A lone cysteine lay on a strand among the aromatic and aliphatic side chains that lined the binding site of the target, an SCP2 domain-containing protein from Bacillales. None of the binders described here was made or tested, and their structures and binding effects are predictions.

Target sequence: MTAVKDIFQLIDSQLKEDPSRADGIVAVYQFNLSGADPGVYQVVLRPDAGFVVEGEQETADCTLSMDSDDFKKMVDGELNGTEAFMSGRLRIDGDMGLALRLQEVLAAYNSANQ

Starting minibinder, 69 residues: SMDILIRLLFAINSVMIFRLLIKMERRAEEGEESEEEREEREETIKAFKSLLEEQQRTIRKGLEKVKAQ

Structure prediction before any mutation:
Amino acid sequence: MTAVKDIFQLIDSQLKEDPSRADGIVAVYQFNLSGADPGVYQVVLRPDAGFVVEGEQETADCTLSMDSDDFKKMVDGELNGTEAFMSGRLRIDGDMGLALRLQEVLAAYNSANQ
Amino acid sequence: SMDILIRLLFAINSVMIFRLLIKMERRAEEGEESEEEREEREETIKAFKSLLEEQQRTIRKGLEKVKAQ
Repeated sequence: MTAVKDIFQLIDSQLKEDPSRADGIVAVYQFNLSGADPGVYQVVLRPDAGFVVEGEQETADCTLSMDSDDFKKMVDGELNGTEAFMSGRLRIDGDMGLALRLQEVLAAYNSANQ
Repeated sequence: SMDILIRLLFAINSVMIFRLLIKMERRAEEGEESEEEREEREETIKAFKSLLEEQQRTIRKGLEKVKAQ
């Protein structure tokens, strides 16, 4: 399976290749991964830039914590995120205002890709 | 196509919305809610449930395309 570092390196390269991918989102998402492939990663989204950093470099607006193997399953679609949350396999901490702003951006994305 | 970042953002937002729904139901069970607060909560719950269903549909569609490639 793909290493967690490789997943985040791909995200970083996608953001650098097309910064508009995160257009409308200004937030820092932190991922605390445990287990066999542990690490802390941050996806930093700014008005005109996006990138990934390793470690807790900035104050996070949303922090997701889960086992690294479960994270990989969620990325691959083998583990549903809300199901993981209900069973305690995923813990999330984040601002309610962020959820509403993110929902607006994703709704626009969803409409454009139907 | 849906890339990894977008799939993660949809998943994260779905979890955050679901967590908000659970918190709203628990607040109602604790019983000190005005009629105006109840109406706002019920309207918000309805909107988030609809959006959650749409987001989950989008995630499934994106994953089906990835698997087909």

In the starting model, the binder's first helix supplied most of the interface. Its I4, L5, L8, L9, I12, V15, M16 and F18 met largely nonpolar surface, with M16 reaching the cysteine, target C62. Binder D3 formed a salt bridge with target R21. Each design was built from and compared with the incumbent, the best design up to that point.

R7E/E54R left the binder about as likely to bind, by the model. In the first helix, R7 had donated a hydrogen bond to the backbone of target V75, whereas glutamate found no lasting partner. In the third helix, arginine preserved the hydrogen bond that E54 had made to target N110. The bond to V75 appeared dispensable in this pairing, and the starting design remained the incumbent.

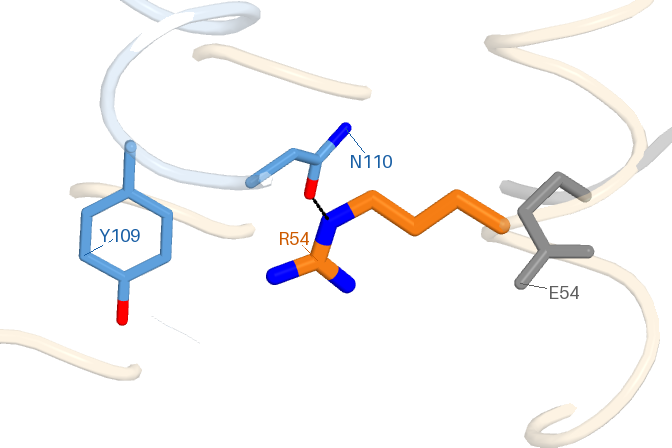
E54R beside target Y109 and N110, with the old binder overlaid on the new pose, the old side chain gray, the new one orange and target residues blue. These views use one predicted model apiece and draw its polar contacts as dashes; some don't hold up in repeat predictions, and the text doesn't count them.

L52P made binding more likely in the model. This loop leucine had only grazed target T82, and the proline made no consistent contact. Elsewhere, binder L8, I17 and R19 gained contacts with target F31, Q103 and M96, respectively, while losses included the hydrogen bond from binder E54 to target N110. Proline restricts the backbone, so it may have acted indirectly by adjusting how the helices sat. This design became the incumbent.

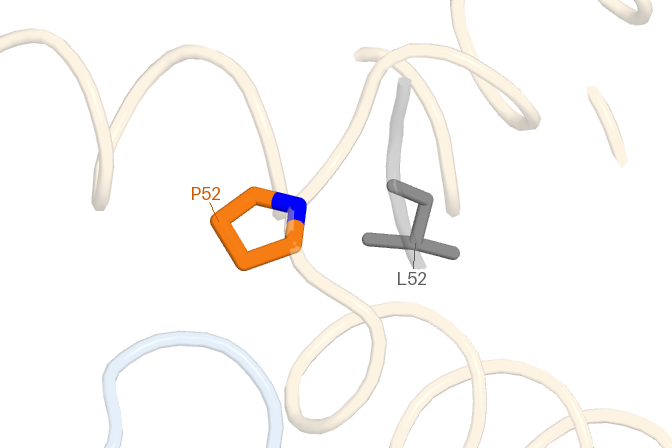
L52P with the old binder overlaid on the new pose and no target residue near enough to draw.

With N13L/F18E, the binder was far less likely to bind, by the model, and the pair was discarded. In the first helix, N13 had hydrogen-bonded to the backbone of target A99, and F18 had covered target T82, F85 and M86. The altered binder could not be placed reliably, leaving no new contacts to read. Either a charge on that mostly nonpolar patch or a bulkier side chain at position 13 could have been responsible.

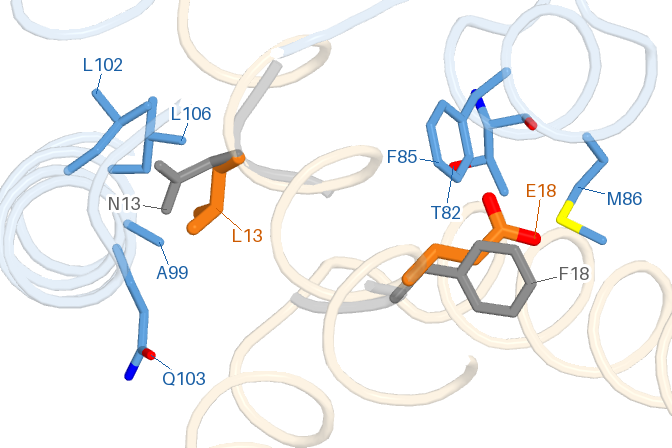
N13L/F18E with target T82, F85, M86, A99, L102, Q103 and L106.

I12M had little effect on the predicted likelihood of binding and was not kept. From the middle of the first helix, I12 reached the target's strand residues Y29, F31, L64 and I92. Methionine retained these and extended to target C62, suggesting that the pocket had room for a longer, flexible side chain without rewarding it.

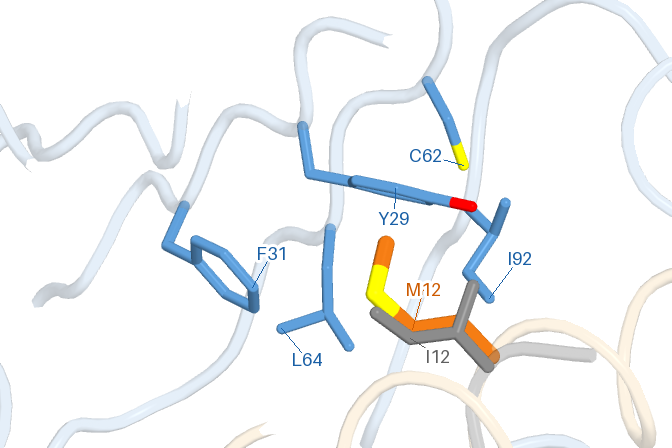
I12M among target Y29, F31, C62, L64 and I92.

After L8V, the model found binding about as likely as before. This first-helix leucine had touched target F31, F71 and V75; the shorter valine kept only F31, while binder A11 picked up target M74. The full reach of leucine was apparently unnecessary here. The incumbent was unchanged.

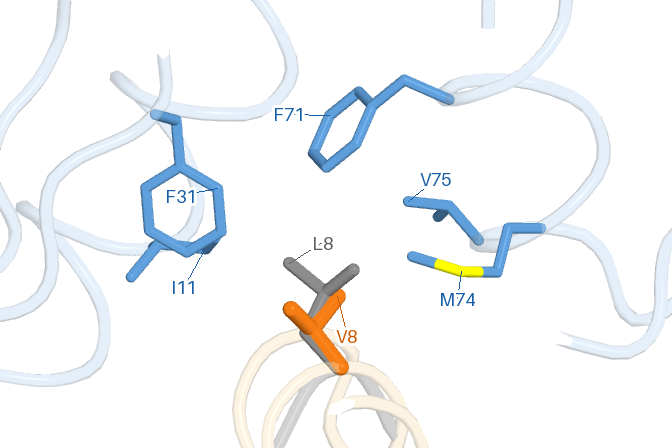
L8V near target I11, F31, F71, M74 and V75.

T58V gave a design more likely to bind, by the model, and was carried forward with L52P. Both side chains rested against target T82 and E83 from the third helix. Binder Q55 gained hydrogen bonds to target N80 and T82, although binder V15 lost target G81. Exchanging a hydroxyl for a methyl at nearly constant size may have helped this helix settle against the target.

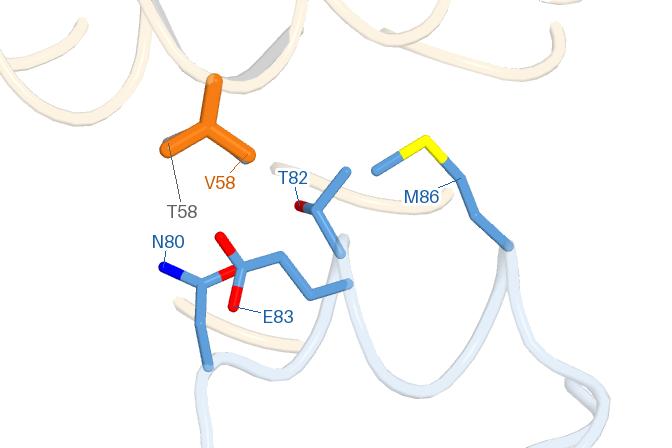
T58V beside target N80, T82, E83 and M86.

L51T lowered the modelled likelihood of binding and was dropped. Leucine and threonine alike merely brushed target Q103 from this loop position, so local contacts did not explain the result. Binder Q55 lost its hydrogen bond to target T82 and binder L8 lost target F31, hinting at a wider shift, although other contacts formed.

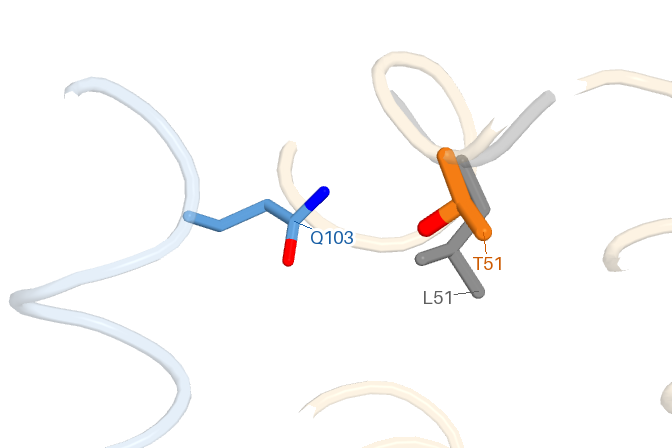
L51T next to target Q103.

The L9Y/F10W design was less likely to bind, by the model, and was set aside. In the first helix, L9 had lain against target Y29 and L106. Tyrosine left Y29, added target I25, L45, L102 and V105, and hydrogen-bonded to the backbone of target R21. Position 10 switched from target N110 to L106. Meanwhile binder I12 lost target F31 and I92, suggesting that one or both larger rings displaced the helix from the strands.

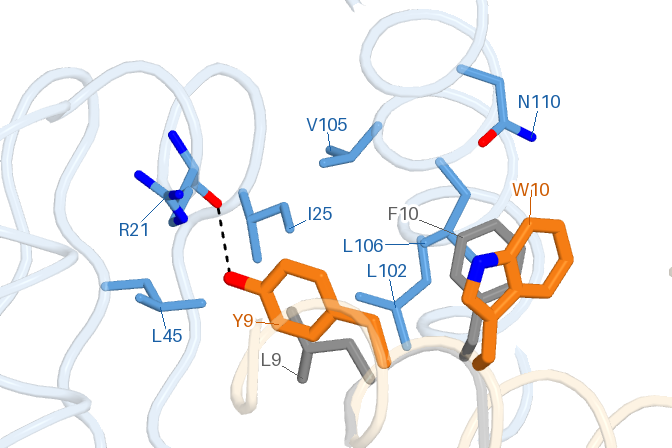
L9Y/F10W with target R21, I25, L45, L102, V105, L106 and N110.

F18Y made predicted binding neither more nor less likely. Tyrosine held target F85 and M86 but lost T82, and binder N13 traded its hydrogen bond to target A99 for contacts with target L102 and Q103. The patch seemed to tolerate a hydroxyl on a ring that still covered its nonpolar residues. The incumbent kept F18.

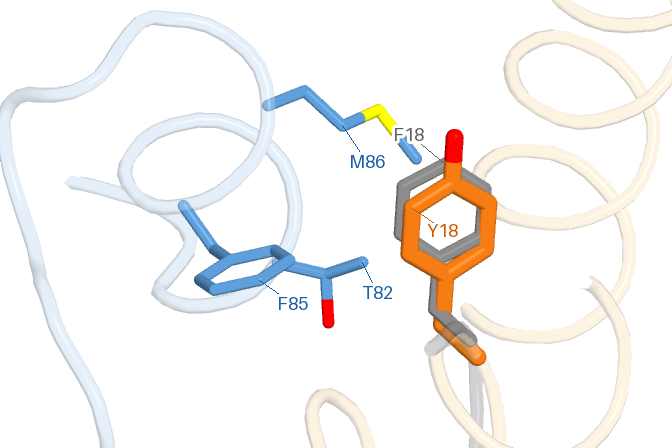
F18Y against target T82, F85 and M86.

For I12Y, the computed likelihood of binding stayed level, and isoleucine was retained. Tyrosine kept target Y29, L64 and I92 and exchanged F31 for C62. Together with the methionine result, this suggested that the strand pocket accepted several shapes of largely hydrophobic side chain.

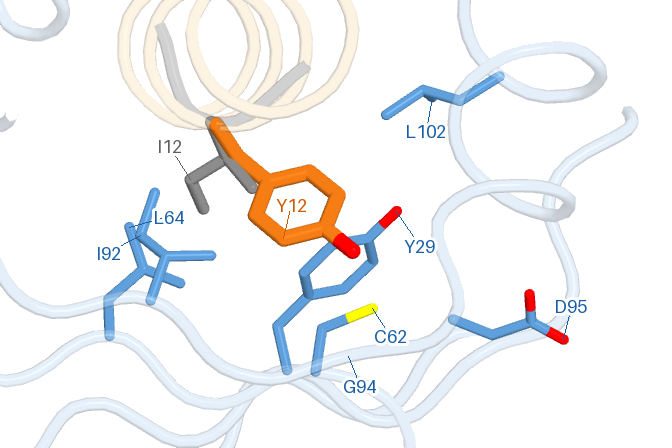
I12Y among target Y29, C62, L64, I92 and their neighbours.

L5H/V58L was about as likely to bind as the incumbent, by the model, and did not replace it. Near the start of the first helix, histidine kept target L15, lost I11 and hydrogen-bonded to the backbone of target R21. Leucine at position 58 held target E83 but not T82. The polar gain may have offset the lost packing, though the changes were not separated.

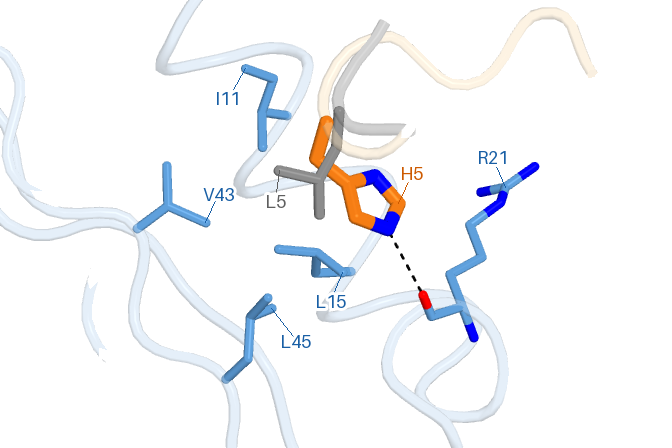
L5H near target I11, L15, R21, V43 and L45.

I6L left the modelled chance of binding essentially where it was. Both isomers leaned on target Y109 from the first helix, and no other contact changed. Where the side chain branched seemed to matter little here, and I6 stayed.

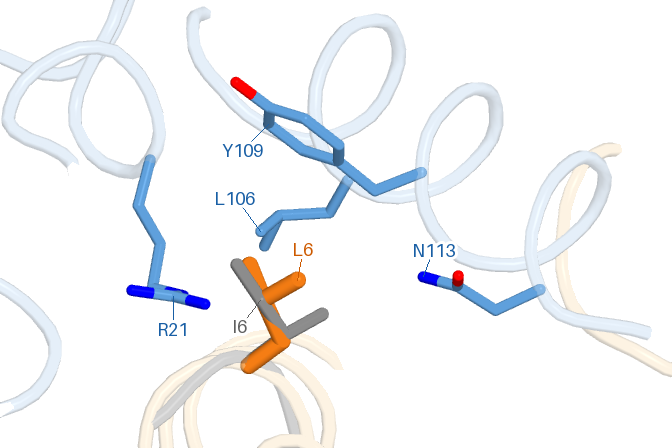
I6L beside target R21, L106, Y109 and N113.

With S14T, binding was predicted to be about equally likely. Serine and threonine both sat at the fringe of target T82, so the added methyl gave the first helix no substantial new contact. Binder Q55 lost its hydrogen bond to that residue and binder V58 lost target E83, without evident cost. The change was not adopted.

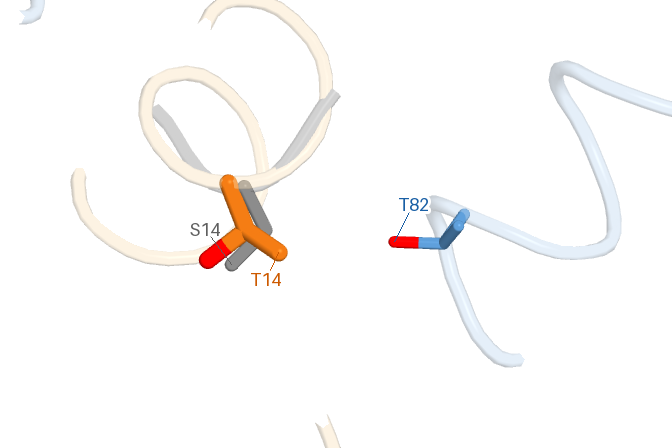
S14T next to target T82.

T44R made the binder far less likely to bind, by the model, and was rejected. In the second helix, threonine had scarcely reached target L100, whereas arginine lay against it. In the first helix, however, I12, N13 and M16 lost target F31, A99 and I92, respectively, as other contacts formed with target I7 and L102. A long, charged side chain may have been poorly suited to this nonpolar spot and disturbed the main interface.

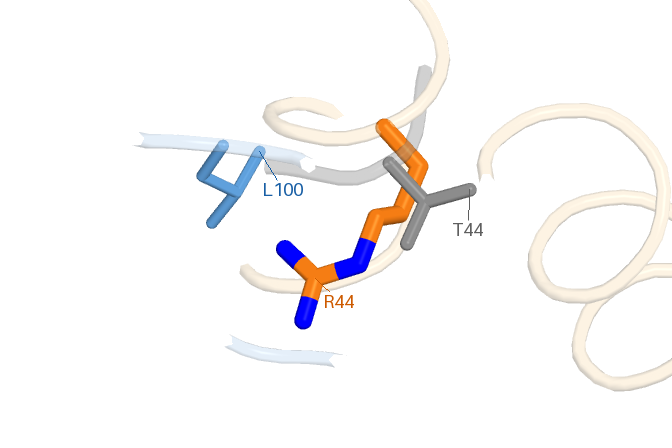
T44R next to target L100.

M16F/V58H reduced the predicted likelihood of binding, so the incumbent stood. Phenylalanine kept most of methionine's partners, including target I92, M96 and A99, and exchanged target D95 for C62. Histidine moved from target T82 to N80 and hydrogen-bonded to target E83. Binder I12 lost target F31, and binder Q55 lost its bond to target T82. Either rigid ring might have fitted less well than the side chain it replaced.

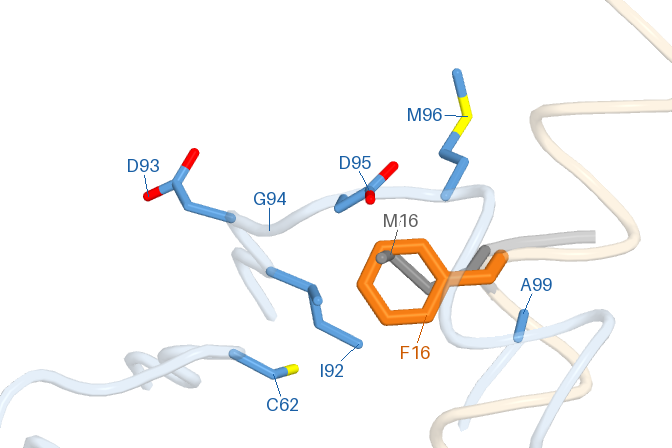
M16F among target C62, I92, M96, A99 and their neighbours.

F10Q/G62L was more likely to bind, by the model, and became the incumbent. F10 had simply touched target N110, whereas glutamine hydrogen-bonded to target Q103 and N110 and lay along L106. In the third helix, G62 had hardly reached target M86, but leucine covered target T82, E83 and M86, and binder V66 also met M86. One change matched amides with an amide and the other supplied a side chain where there had been none. Both were plausible contributors, but neither was tried alone.

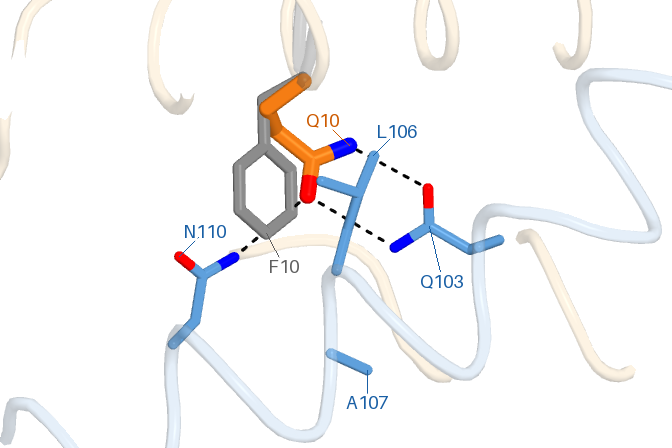
F10Q beside target Q103, L106, A107 and N110.

N13A/F18L brought no clear shift in the modelled likelihood of binding and was not carried forward. Alanine gave up hydrogen bonds to target A99 and Q103 but touched target L102 and Q103. Leucine covered target T82, F85 and M86, as phenylalanine had. In this pairing, neither hydrogen bonding at position 13 nor an aromatic ring at position 18 appeared essential.

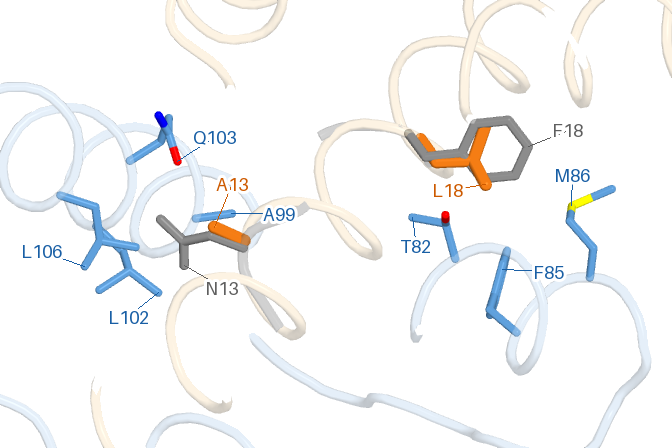
N13A/F18L with target T82, F85, M86, A99, L102, Q103 and L106.

After N13Q/V58I, the model rated binding less likely, and the incumbent was retained. Glutamine kept the hydrogen bond to the backbone of target A99 but not that to target Q103, which binder Q10 and I17 also lost as a partner. Isoleucine touched target N80 and E83, as valine had. The longer amide may have disrupted the contacts around target Q103, although added bulk at position 58 could not be excluded.

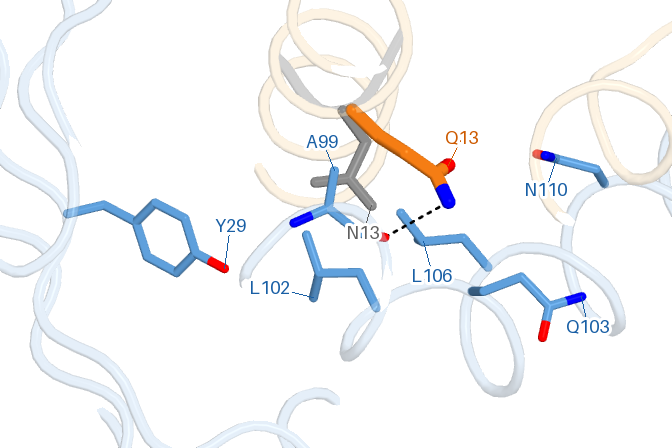
N13Q near target Y29, A99, L102, Q103, L106 and N110.

M16L left the design about as likely to bind, by the model. Leucine held target I92 and A99 but lost M96, while binder R19 gained a contact with target I92. A branched aliphatic residue seemed an adequate substitute, but with no predicted advantage it was not kept.

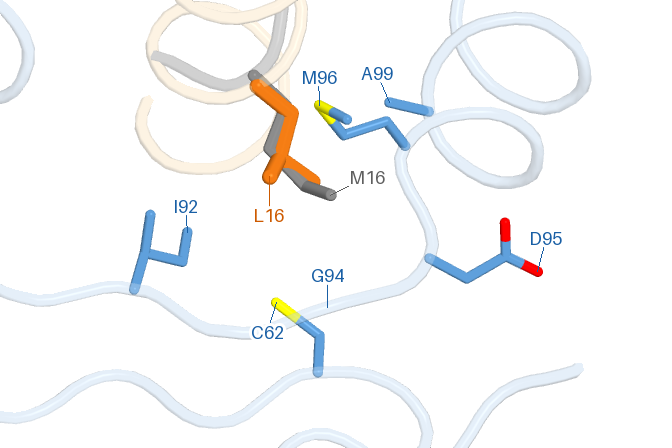
M16L among target C62, I92, G94, D95, M96 and A99.

The best design overall carried F10Q/L52P/T58V/G62L. By the model, it was far more likely to bind than the starting design, and its interface was predicted with confidence.

Final sequence: SMDILIRLLQAINSVMIFRLLIKMERRAEEGEESEEEREEREETIKAFKSLPEEQQRVIRKLLEKVKAQ

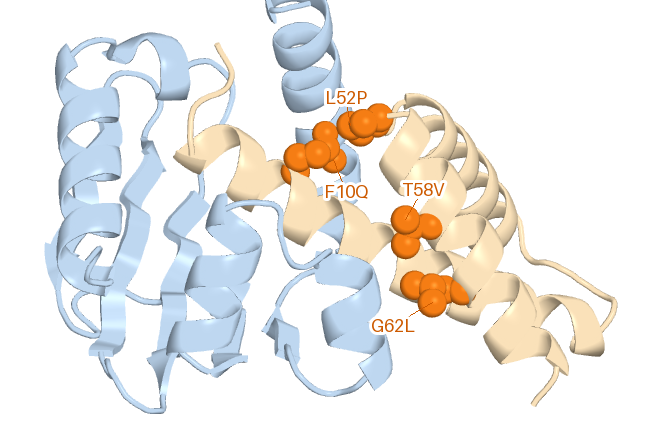
The whole final complex, with the target pale blue, the binder pale orange and the side chains that differ from the start as orange spheres.

The predictions favored a binder whose first helix laid a hydrophobic face into the site through I4, L5, L8, L9, I12, V15, M16 and F18. Position 12 accepted isoleucine, methionine or tyrosine against the target's strands, position 16 methionine or leucine, and position 18 phenylalanine, tyrosine or leucine over target F85 and M86. At the polar edge, the favored design offered glutamine at position 10 to target Q103 and N110, beside a small residue at position 13. Its third helix met the surface from target N80 to M86 with valine at 58 and leucine at 62, preceded by a loop proline at 52.

The predictions disfavored arginine at binder position 44, beside target L100, and threonine at 51. Evidence from paired changes alone also argued against larger rings at 9 and 10, leucine or glutamine at 13, phenylalanine at 16, a negative charge at 18, and histidine or isoleucine at 58. Extra contacts were not enough in themselves: the model favored side chains that matched the local polarity and extended the interface while leaving the first helix seated against the target's strands.